Student: What surface does this antibody Fv cover on its target, a bacterial KTSC domain-containing protein?

Target: MRRKPVNSASVRSIGWQDGTLEVEFVSGDVYQYFEVSEFTYAALVRSDSIGRFINTRIKPHHDFKEV

Starting design: VH: QVQLVQSGAEVKKPGSSVKVSCKASGGSIRIYSLSWVRQAPGQGLEWMGWIDIGIGETNYAQKFQGRVIITADESSNTAYMELNSLKSEDTAVYYCAKIRFDFDDDTDYTGVSGLDIWGQGTMVTVSS VL: DIVLTQTPLSLPVSLGDQASISCRSSQSLLDSDGYTLLHWYLQKPGQSPKLLIYKVSNRFSGVPDRFSGSGSGTDFTLKISRVEAEDLGVYFCSQSDDDFRFTFGAGTKLELK

Modelled complex:
Amino acid sequence: MRRKPVNSASVRSIGWQDGTLEVEFVSGDVYQYFEVSEFTYAALVRSDSIGRFINTRIKPHHDFKEV
Amino acid sequence: QVQLVQSGAEVKKPGSSVKVSCKASGGSIRIYSLSWVRQAPGQGLEWMGWIDIGIGETNYAQKFQGRVIITADESSNTAYMELNSLKSEDTAVYYCAKIRFDFDDDTDYTGVSGLDIWGQGTMVTVSS
Amino acid sequence: DIVLTQTPLSLPVSLGDQASISCRSSQSLLDSDGYTLLHWYLQKPGQSPKLLIYKVSNRFSGVPDRFSGSGSGTDFTLKISRVEAEDLGVYFCSQSDDDFRFTFGAGTKLELK
Repeated sequence: MRRKPVNSASVRSIGWQDGTLEVEFVSGDVYQYFEVSEFTYAALVRSDSIGRFINTRIKPHHDFKEV
Repeated sequence: QVQLVQSGAEVKKPGSSVKVSCKASGGSIRIYSLSWVRQAPGQGLEWMGWIDIGIGETNYAQKFQGRVIITADESSNTAYMELNSLKSEDTAVYYCAKIRFDFDDDTDYTGVSGLDIWGQGTMVTVSS
Repeated sequence: DIVLTQTPLSLPVSLGDQASISCRSSQSLLDSDGYTLLHWYLQKPGQSPKLLIYKVSNRFSGVPDRFSGSGSGTDFTLKISRVEAEDLGVYFCSQSDDDFRFTFGAGTKLELK
């Protein structure tokens, strides 16, 4: 999945395609989160803290896998 | 390739309620934000509200606040719009439509770019 | 609340004519990020509306290049360089905001003279 770099202490890059959010963490770990709406992705991109948004709005509410 | 298919026409009496369905195919409704828009015969378009199922959030136009309820059922992949206390002025075609979010380079959100996929419309006639 | 005023309300044309439709907003549509969320739809007889132009001047997928949008601030224009029979119907301008709320103009009916 295509990803774009972001300004975050914990997240290196993010991407979204067809309801799947892909997140590369600064650790080098890459996770996919499923059934993420365009609305939610727009909110993530606009958020004050991408890392906090992922931890509070994504991780608790979406199935995921490490890739 | 998502498609929105709405329930059939309804004839209602003043004071009653109507619930129009909007079933998505070609994708999970959870990843969409859906608006409801109506059009009285020979008139323009009037936005009623939206729902995003993924975060469970709704927003209603002030004119309809207190009379409209927008919901969704993920298991049936269907959104609903219920309009209460019907009046003859509520006679209209009711549409569901998908909100299009616009992104540069697939990652940089640049705003809502309109309603890109529309249901076929549901005629609701309110008469005594 | 933002009001969008379309002129004319009815536009008689012959096939092959250039057509021009105006949309004026009650306040500037330029948002804080520098985007202008002004869109155009076509509703053909008996059909649902279809998105034509988004964010002032961007043609939606499959829209012919004879359609063009322009404008800024409060004044916007949709032009059709050579009207074809499939272009007949009602054109709506619309705006959206940061809360994803929409408003629509009253429509302009493009019809044969």

Tutor: Mainly the helix from Glu38 to Arg46, the loop just before it, and Arg2 and Lys4 near the N-terminus. H: and L: mark the binder's heavy and light chains, each numbered sequentially; unprefixed residues are the target's. Nothing here is measured: all structures and binding effects are computed.

Student: The first round pairs H:I31R with H:F101S. H:Ile31 lies against Gly19, Glu35 and Val36, and H:Phe101 against Glu38 and Phe39. Should this variant bind worse than the start?

Tutor: Yes, it is predicted to, and no reliable placement emerges. Losing two hydrophobic side chains probably weakens the fit.

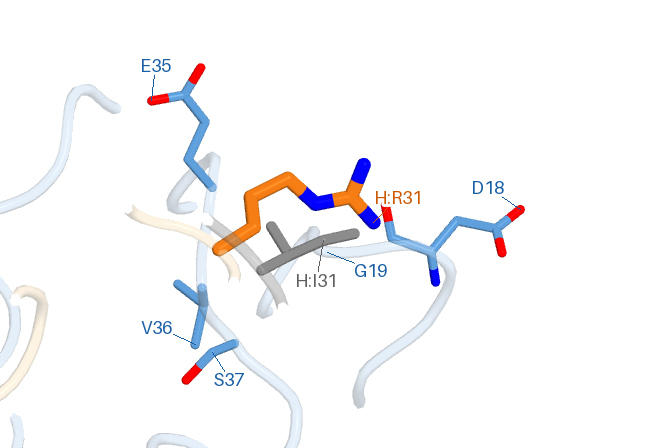
H:I31R near Gly19, Glu35 and Val36, with the old side chain gray, the new one orange and target residues blue. Dashes in these pictures mark polar contacts in a single prediction; the description keeps to bonds found in a majority of the models.

Student: Does H:I31M with H:F101S, giving up those same contacts, improve or worsen binding?

Tutor: It worsens predicted binding, again without a trustworthy pose. Methionine stays hydrophobic, so suspicion falls on the shared serine, though neither edit is tested alone.

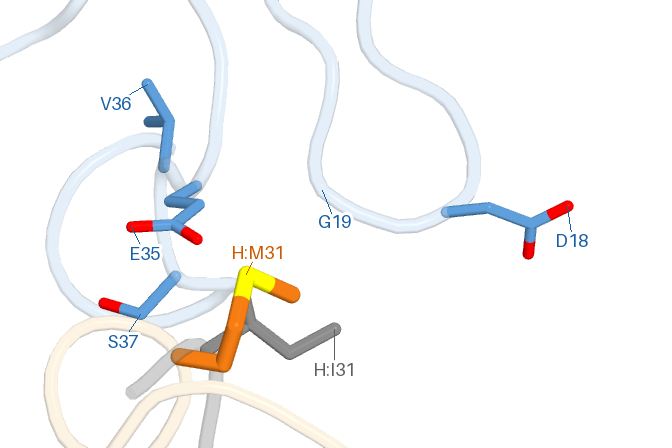
H:I31M near Gly19, Glu35 and Val36.

Student: Would you expect H:I55F, L:D98E and L:F100Y to destabilise the complex? H:Ile55 and L:Phe100 touch Phe39; L:Asp98 has no lasting contact.

Tutor: No, the model suggests stabilisation, and this becomes the best design so far. H:Phe55, in CDR-H2, reaches Phe39, Thr40, Ala43, Phe53 and Arg57. L:Tyr100 keeps Phe39 and hydrogen-bonds to Arg46, which L:Glu98 grazes. Wider packing and the added hydroxyl may both help.

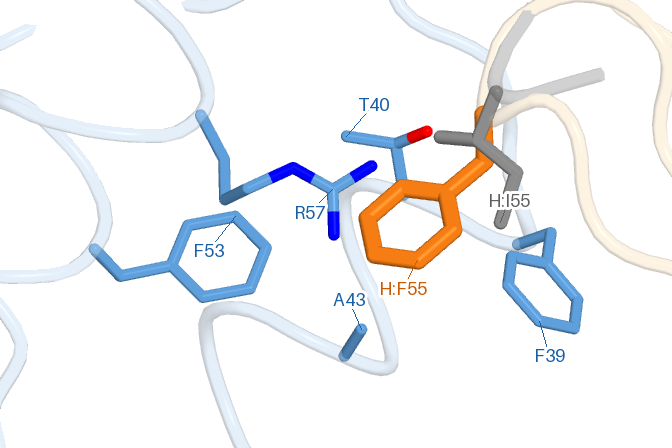
H:I55F among Phe39, Thr40, Ala43, Phe53 and Arg57.

Student: In CDR-H3, H:Phe101 covers Glu38, Phe39 and Ala42, while H:Asp105 now forms a salt bridge with Arg2. Do H:F101N and H:D105Y leave binding better or worse?

Tutor: Worse, by prediction. H:Asn101 hydrogen-bonds to Glu38 but abandons Phe39 and Ala42, and H:Tyr105 only brushes Arg2. The H:Lys98–Glu38 salt bridge and L:Tyr100–Arg46 bond also go. New polar bonds apparently cannot cover those losses.

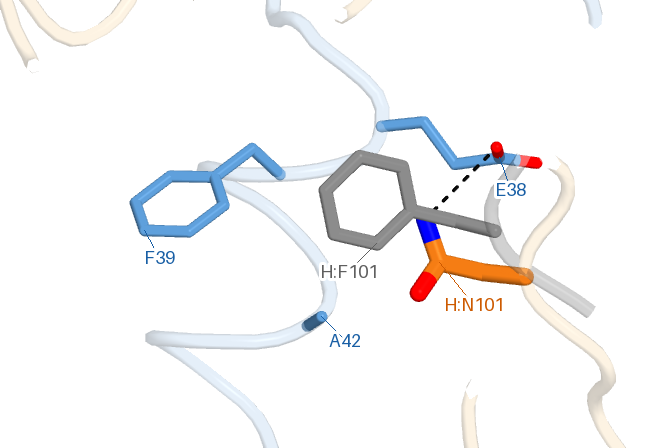
H:F101N beside Glu38, Phe39 and Ala42.

Student: Should H:S33T with H:F101Y bind worse than the best design so far? H:Ser33 skims Phe39, and H:Phe101 has those same three partners.

Tutor: No, it is expected to bind better, so both edits stay. Each position keeps its partners; H:Ile31 regains a backbone bond to Glu38, while H:Arg30 loses one to His61's backbone. Tyrosine preserves the ring's packing, but the contacts don't clearly explain the gain.

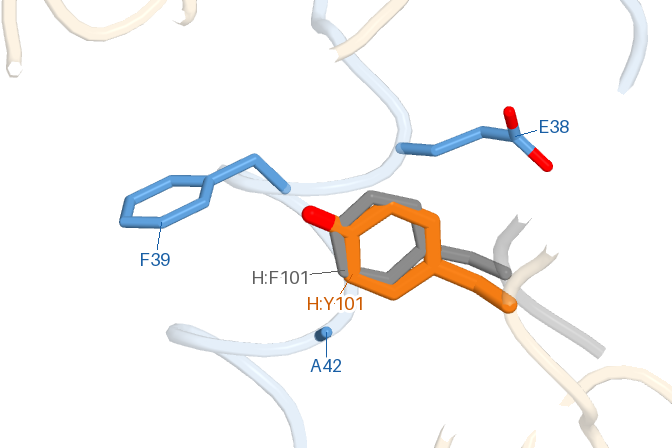
H:F101Y beside Glu38, Phe39 and Ala42.

Student: H:Asp52 hydrogen-bonds to Ser37 and rests on Phe39; H:Asp105 now just grazes Arg2. Do H:D52F and H:D105W improve or worsen binding?

Tutor: They worsen it greatly in the model, leaving the pose uncertain. Phenylalanine cannot make the Ser37 bond, and either bulky ring might crowd the interface.

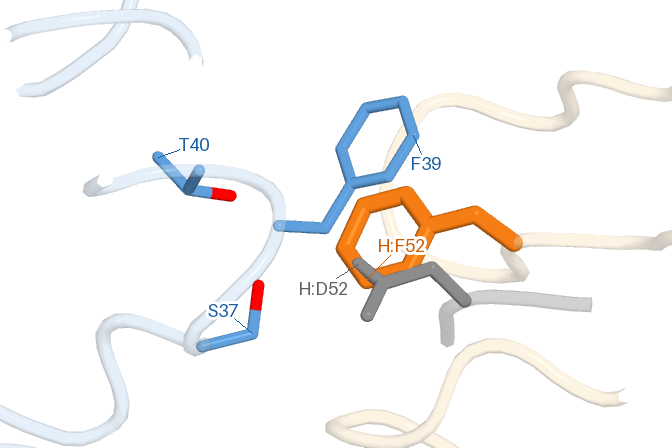
H:D52F near Ser37, Phe39 and Thr40.

Student: Would H:R30N, H:I99L and H:F103L destabilise the complex? H:Arg30 pairs with Glu35, H:Ile99 brushes Glu38, and H:Phe103 sits against Tyr41 and Ala42.

Tutor: Yes, severe destabilisation is predicted, with no dependable pose. Removing a salt bridge and an aromatic ring together could explain it.

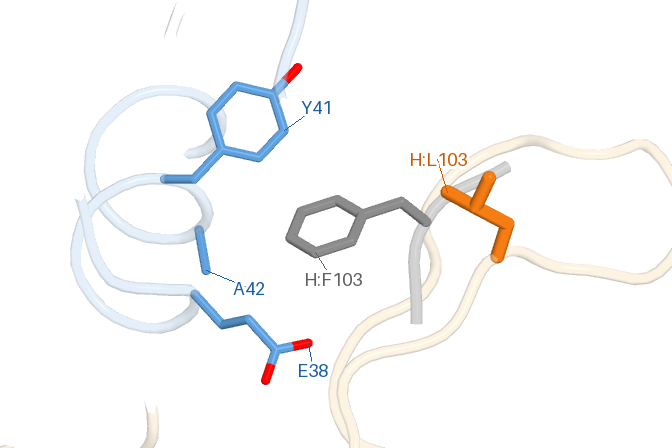
H:F103L near Glu38, Tyr41 and Ala42, with the variant overlaid on the earlier design's pose.

Student: H:Gly54 lightly touches Ser37 and Thr40, and L:Glu98 has a backbone hydrogen bond with Arg46. Is binding better or worse with H:G54A and L:E98H?

Tutor: Far worse, as computed. H:Ala54 grazes Glu35 and Ser37, and L:His98 keeps the bond, so contacts explain little. Perhaps the loop needs glycine's flexibility, or Arg46 favors an acidic neighbour.

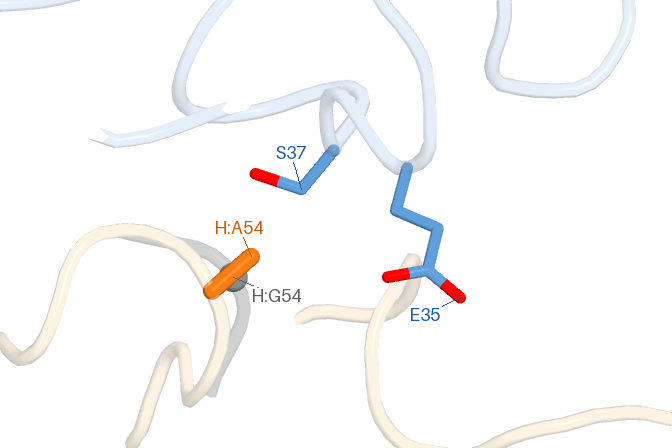
H:G54A near Glu35 and Ser37.

Student: Should H:Y32W with H:K98Y bind worse? H:Tyr32 just reaches Glu38, with which H:Lys98 forms a salt bridge.

Tutor: Yes, much worse in the prediction, and the binder finds no convincing position. Two larger rings may not fit around Glu38, and the charge pairing is gone.

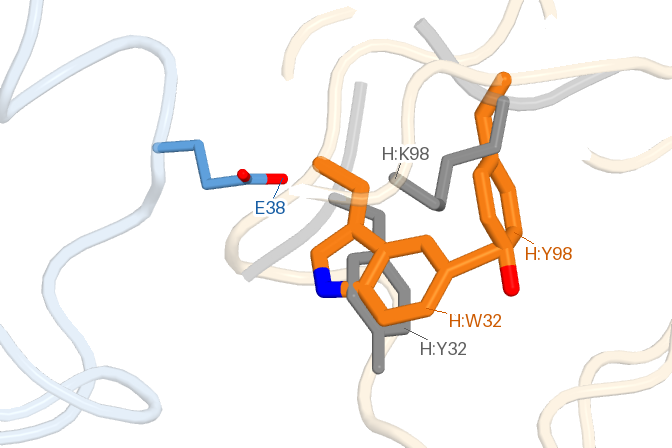
H:Y32W and H:K98Y near Glu38, with the variant overlaid on the earlier design's pose.

Student: Do H:D106N and H:Y109D improve or worsen things? H:Asp106 skims Arg2 and Tyr41; H:Tyr109 lies across Ala42 and Arg46.

Tutor: They sharply worsen predicted binding. Neither new residue holds a contact, and H:Thr107 leaves Lys4, though some packing appears elsewhere. Aspartate might seem suited to Arg46, but probably cannot replace the ring's reach and surface.

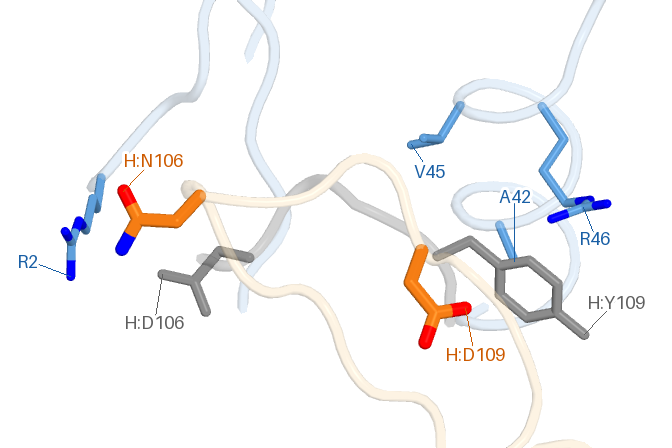
H:Y109D and H:D106N with Arg2, Ala42, Val45 and Arg46.

Student: L:Glu98 and L:Tyr100 both hydrogen-bond to Arg46, and the tyrosine also meets Phe39. Would L:E98P with L:Y100F destabilise the complex?

Tutor: Yes, that is the prediction. L:Phe100 keeps Phe39, but both bonds vanish, plausibly the cause: phenylalanine lacks the hydroxyl, and proline constrains the backbone.

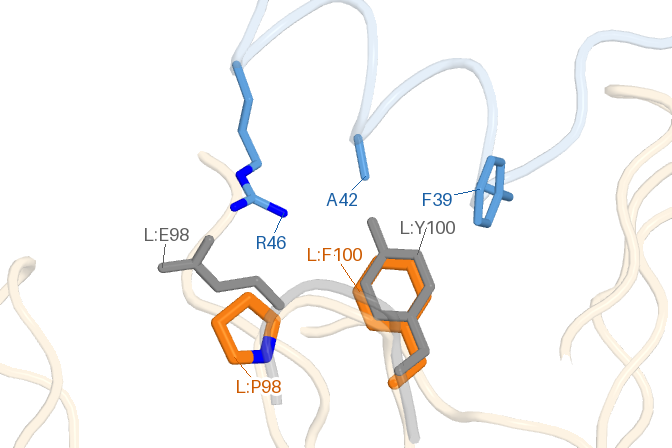
L:Y100F and L:E98P beside Phe39, Ala42 and Arg46.

Student: Better or worse with H:I31G and H:F55L? H:Ile31 contacts Gly19, Glu35 and the Glu38 backbone; H:Phe55 spans Phe39, Thr40, Phe53 and Arg57.

Tutor: Much worse, the model says. H:Gly31 merely brushes Ser37 and Glu38, H:Leu55 retains only Phe39, and H:Asp52 loses Ser37, although H:Thr107 gains a bond to Tyr41. Both smaller residues likely leave surface uncovered.

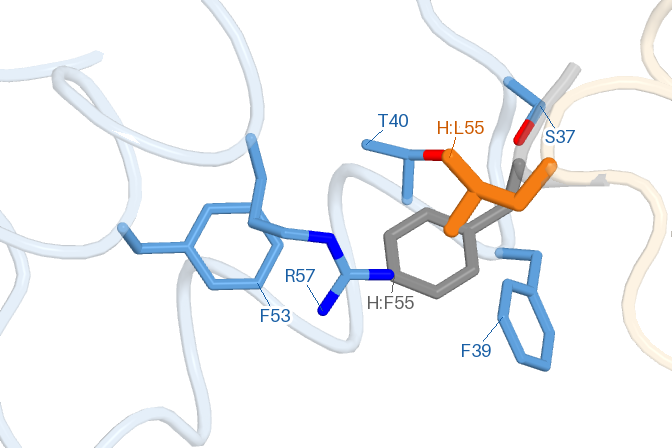
H:F55L with Ser37, Phe39, Thr40, Phe53 and Arg57.

Student: H:Thr110 and H:Ser113, in CDR-H3, have no persistent target contact. Should H:T110V with H:S113D bind worse?

Tutor: No, predicted binding improves, making this the best design so far. Neither new residue engages the target. H:Phe103 adds packing against Glu38, while the H:Lys98–Glu38 salt bridge and H:Thr107–Lys4 contact disappear. The loop may settle differently, but that is inference.

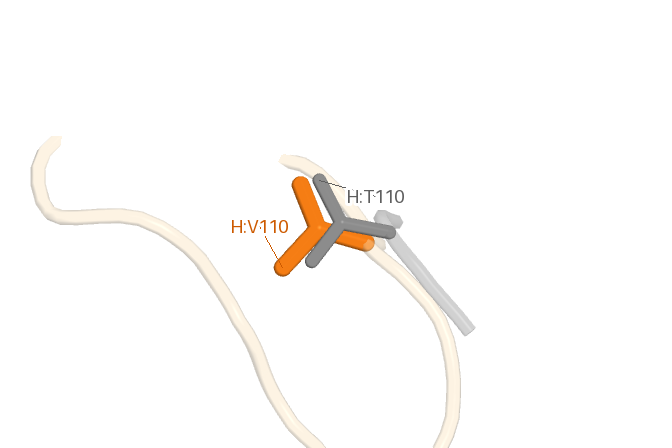
H:T110V, with no target residue near enough to draw.

Student: Does H:Y101F with L:D33N improve or worsen binding? H:Tyr101 covers Glu38, Phe39 and Ala42; L:Asp33 has no regular partner.

Tutor: It worsens binding in the model. H:Phe101 keeps all three partners, L:Asn33 gains none, and bonds to His61 and Arg57 even appear elsewhere. The contacts don't account for the drop.

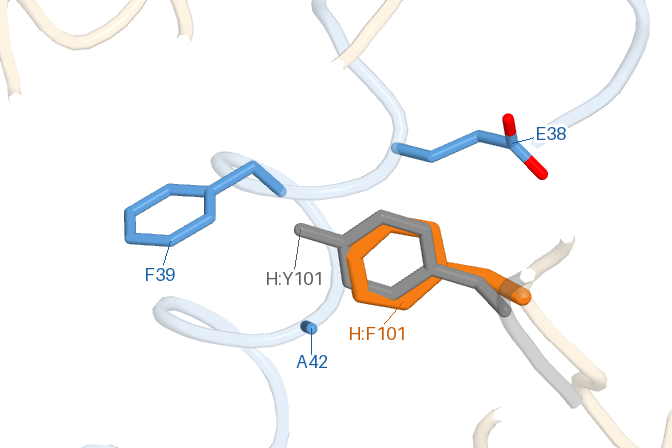
H:Y101F beside Glu38, Phe39 and Ala42.

Student: Would H:Y101F destabilise the complex if paired with H:T33S, where the threonine grazes Phe39?

Tutor: Yes, lower stability is expected, despite unchanged contacts. This undoes an earlier favorable pair. Both weaker H:Y101F variants lack the hydroxyl, suggesting it helps, though it is never removed alone.

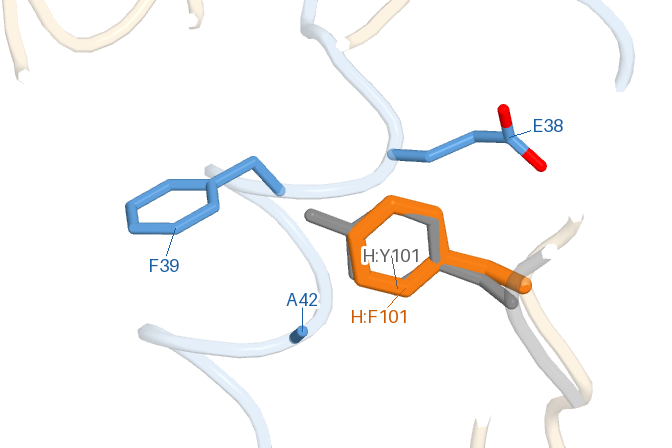
H:Y101F with Glu38, Phe39 and Ala42.

Student: H:Glu57 rests on Phe39 and H:Asp108 skims Lys4. Do H:E57K and H:D108N leave binding better or worse?

Tutor: Neither; predicted binding is about equal, so they are not kept. H:Lys57 still meets Phe39, H:Asn108 brushes Lys4 and Val45, and H:Glu74 nears the like-charged Glu35. Charge at the edited positions seems to matter little, unless the effects cancel.

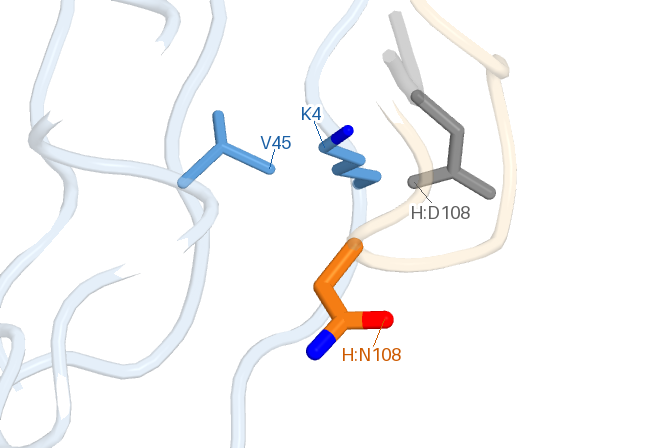
H:D108N near Lys4 and Val45, with the old binder overlaid on the new pose.

Student: Which design comes out best overall?

Tutor: The one carrying H:S33T, H:I55F, H:F101Y, H:T110V, H:S113D, L:D98E and L:F100Y. It is predicted to bind far better than the start, with a confidently modelled interface.

Final design: VH: QVQLVQSGAEVKKPGSSVKVSCKASGGSIRIYTLSWVRQAPGQGLEWMGWIDIGFGETNYAQKFQGRVIITADESSNTAYMELNSLKSEDTAVYYCAKIRYDFDDDTDYVGVDGLDIWGQGTMVTVSS VL: DIVLTQTPLSLPVSLGDQASISCRSSQSLLDSDGYTLLHWYLQKPGQSPKLLIYKVSNRFSGVPDRFSGSGSGTDFTLKISRVEAEDLGVYFCSQSDEDYRFTFGAGTKLELK

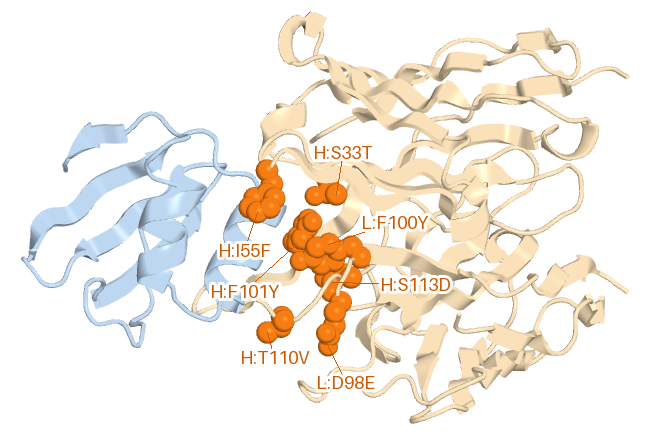
The final complex, with the target pale blue, the binder pale orange and side chains differing from the start as orange spheres.

Student: So what does this target want from a binder?

Tutor: The predictions favor aromatic rings along its helix. H:Trp50, H:Phe55, H:Tyr101 and L:Tyr100 surround Phe39, with H:Phe55 extending to Phe53 and Arg57. H:Phe103 covers Glu38, Tyr41 and Ala42, and H:Tyr109 covers Ala42, Val45 and Arg46.

Around that core, they favor a positive H:Arg30 for Glu35, a hydrophobic H:Ile31 beside it, a small polar H:Asp52 for Ser37, and hydrogen bonds to Arg46 from L:Glu98 and L:Tyr100.

They disfavor swapping those rings for smaller or non-aromatic side chains, or adding bulk at H:Tyr32, H:Asp52, H:Gly54 or H:Lys98. Because edits always come in groups, these preferences are inferred rather than isolated.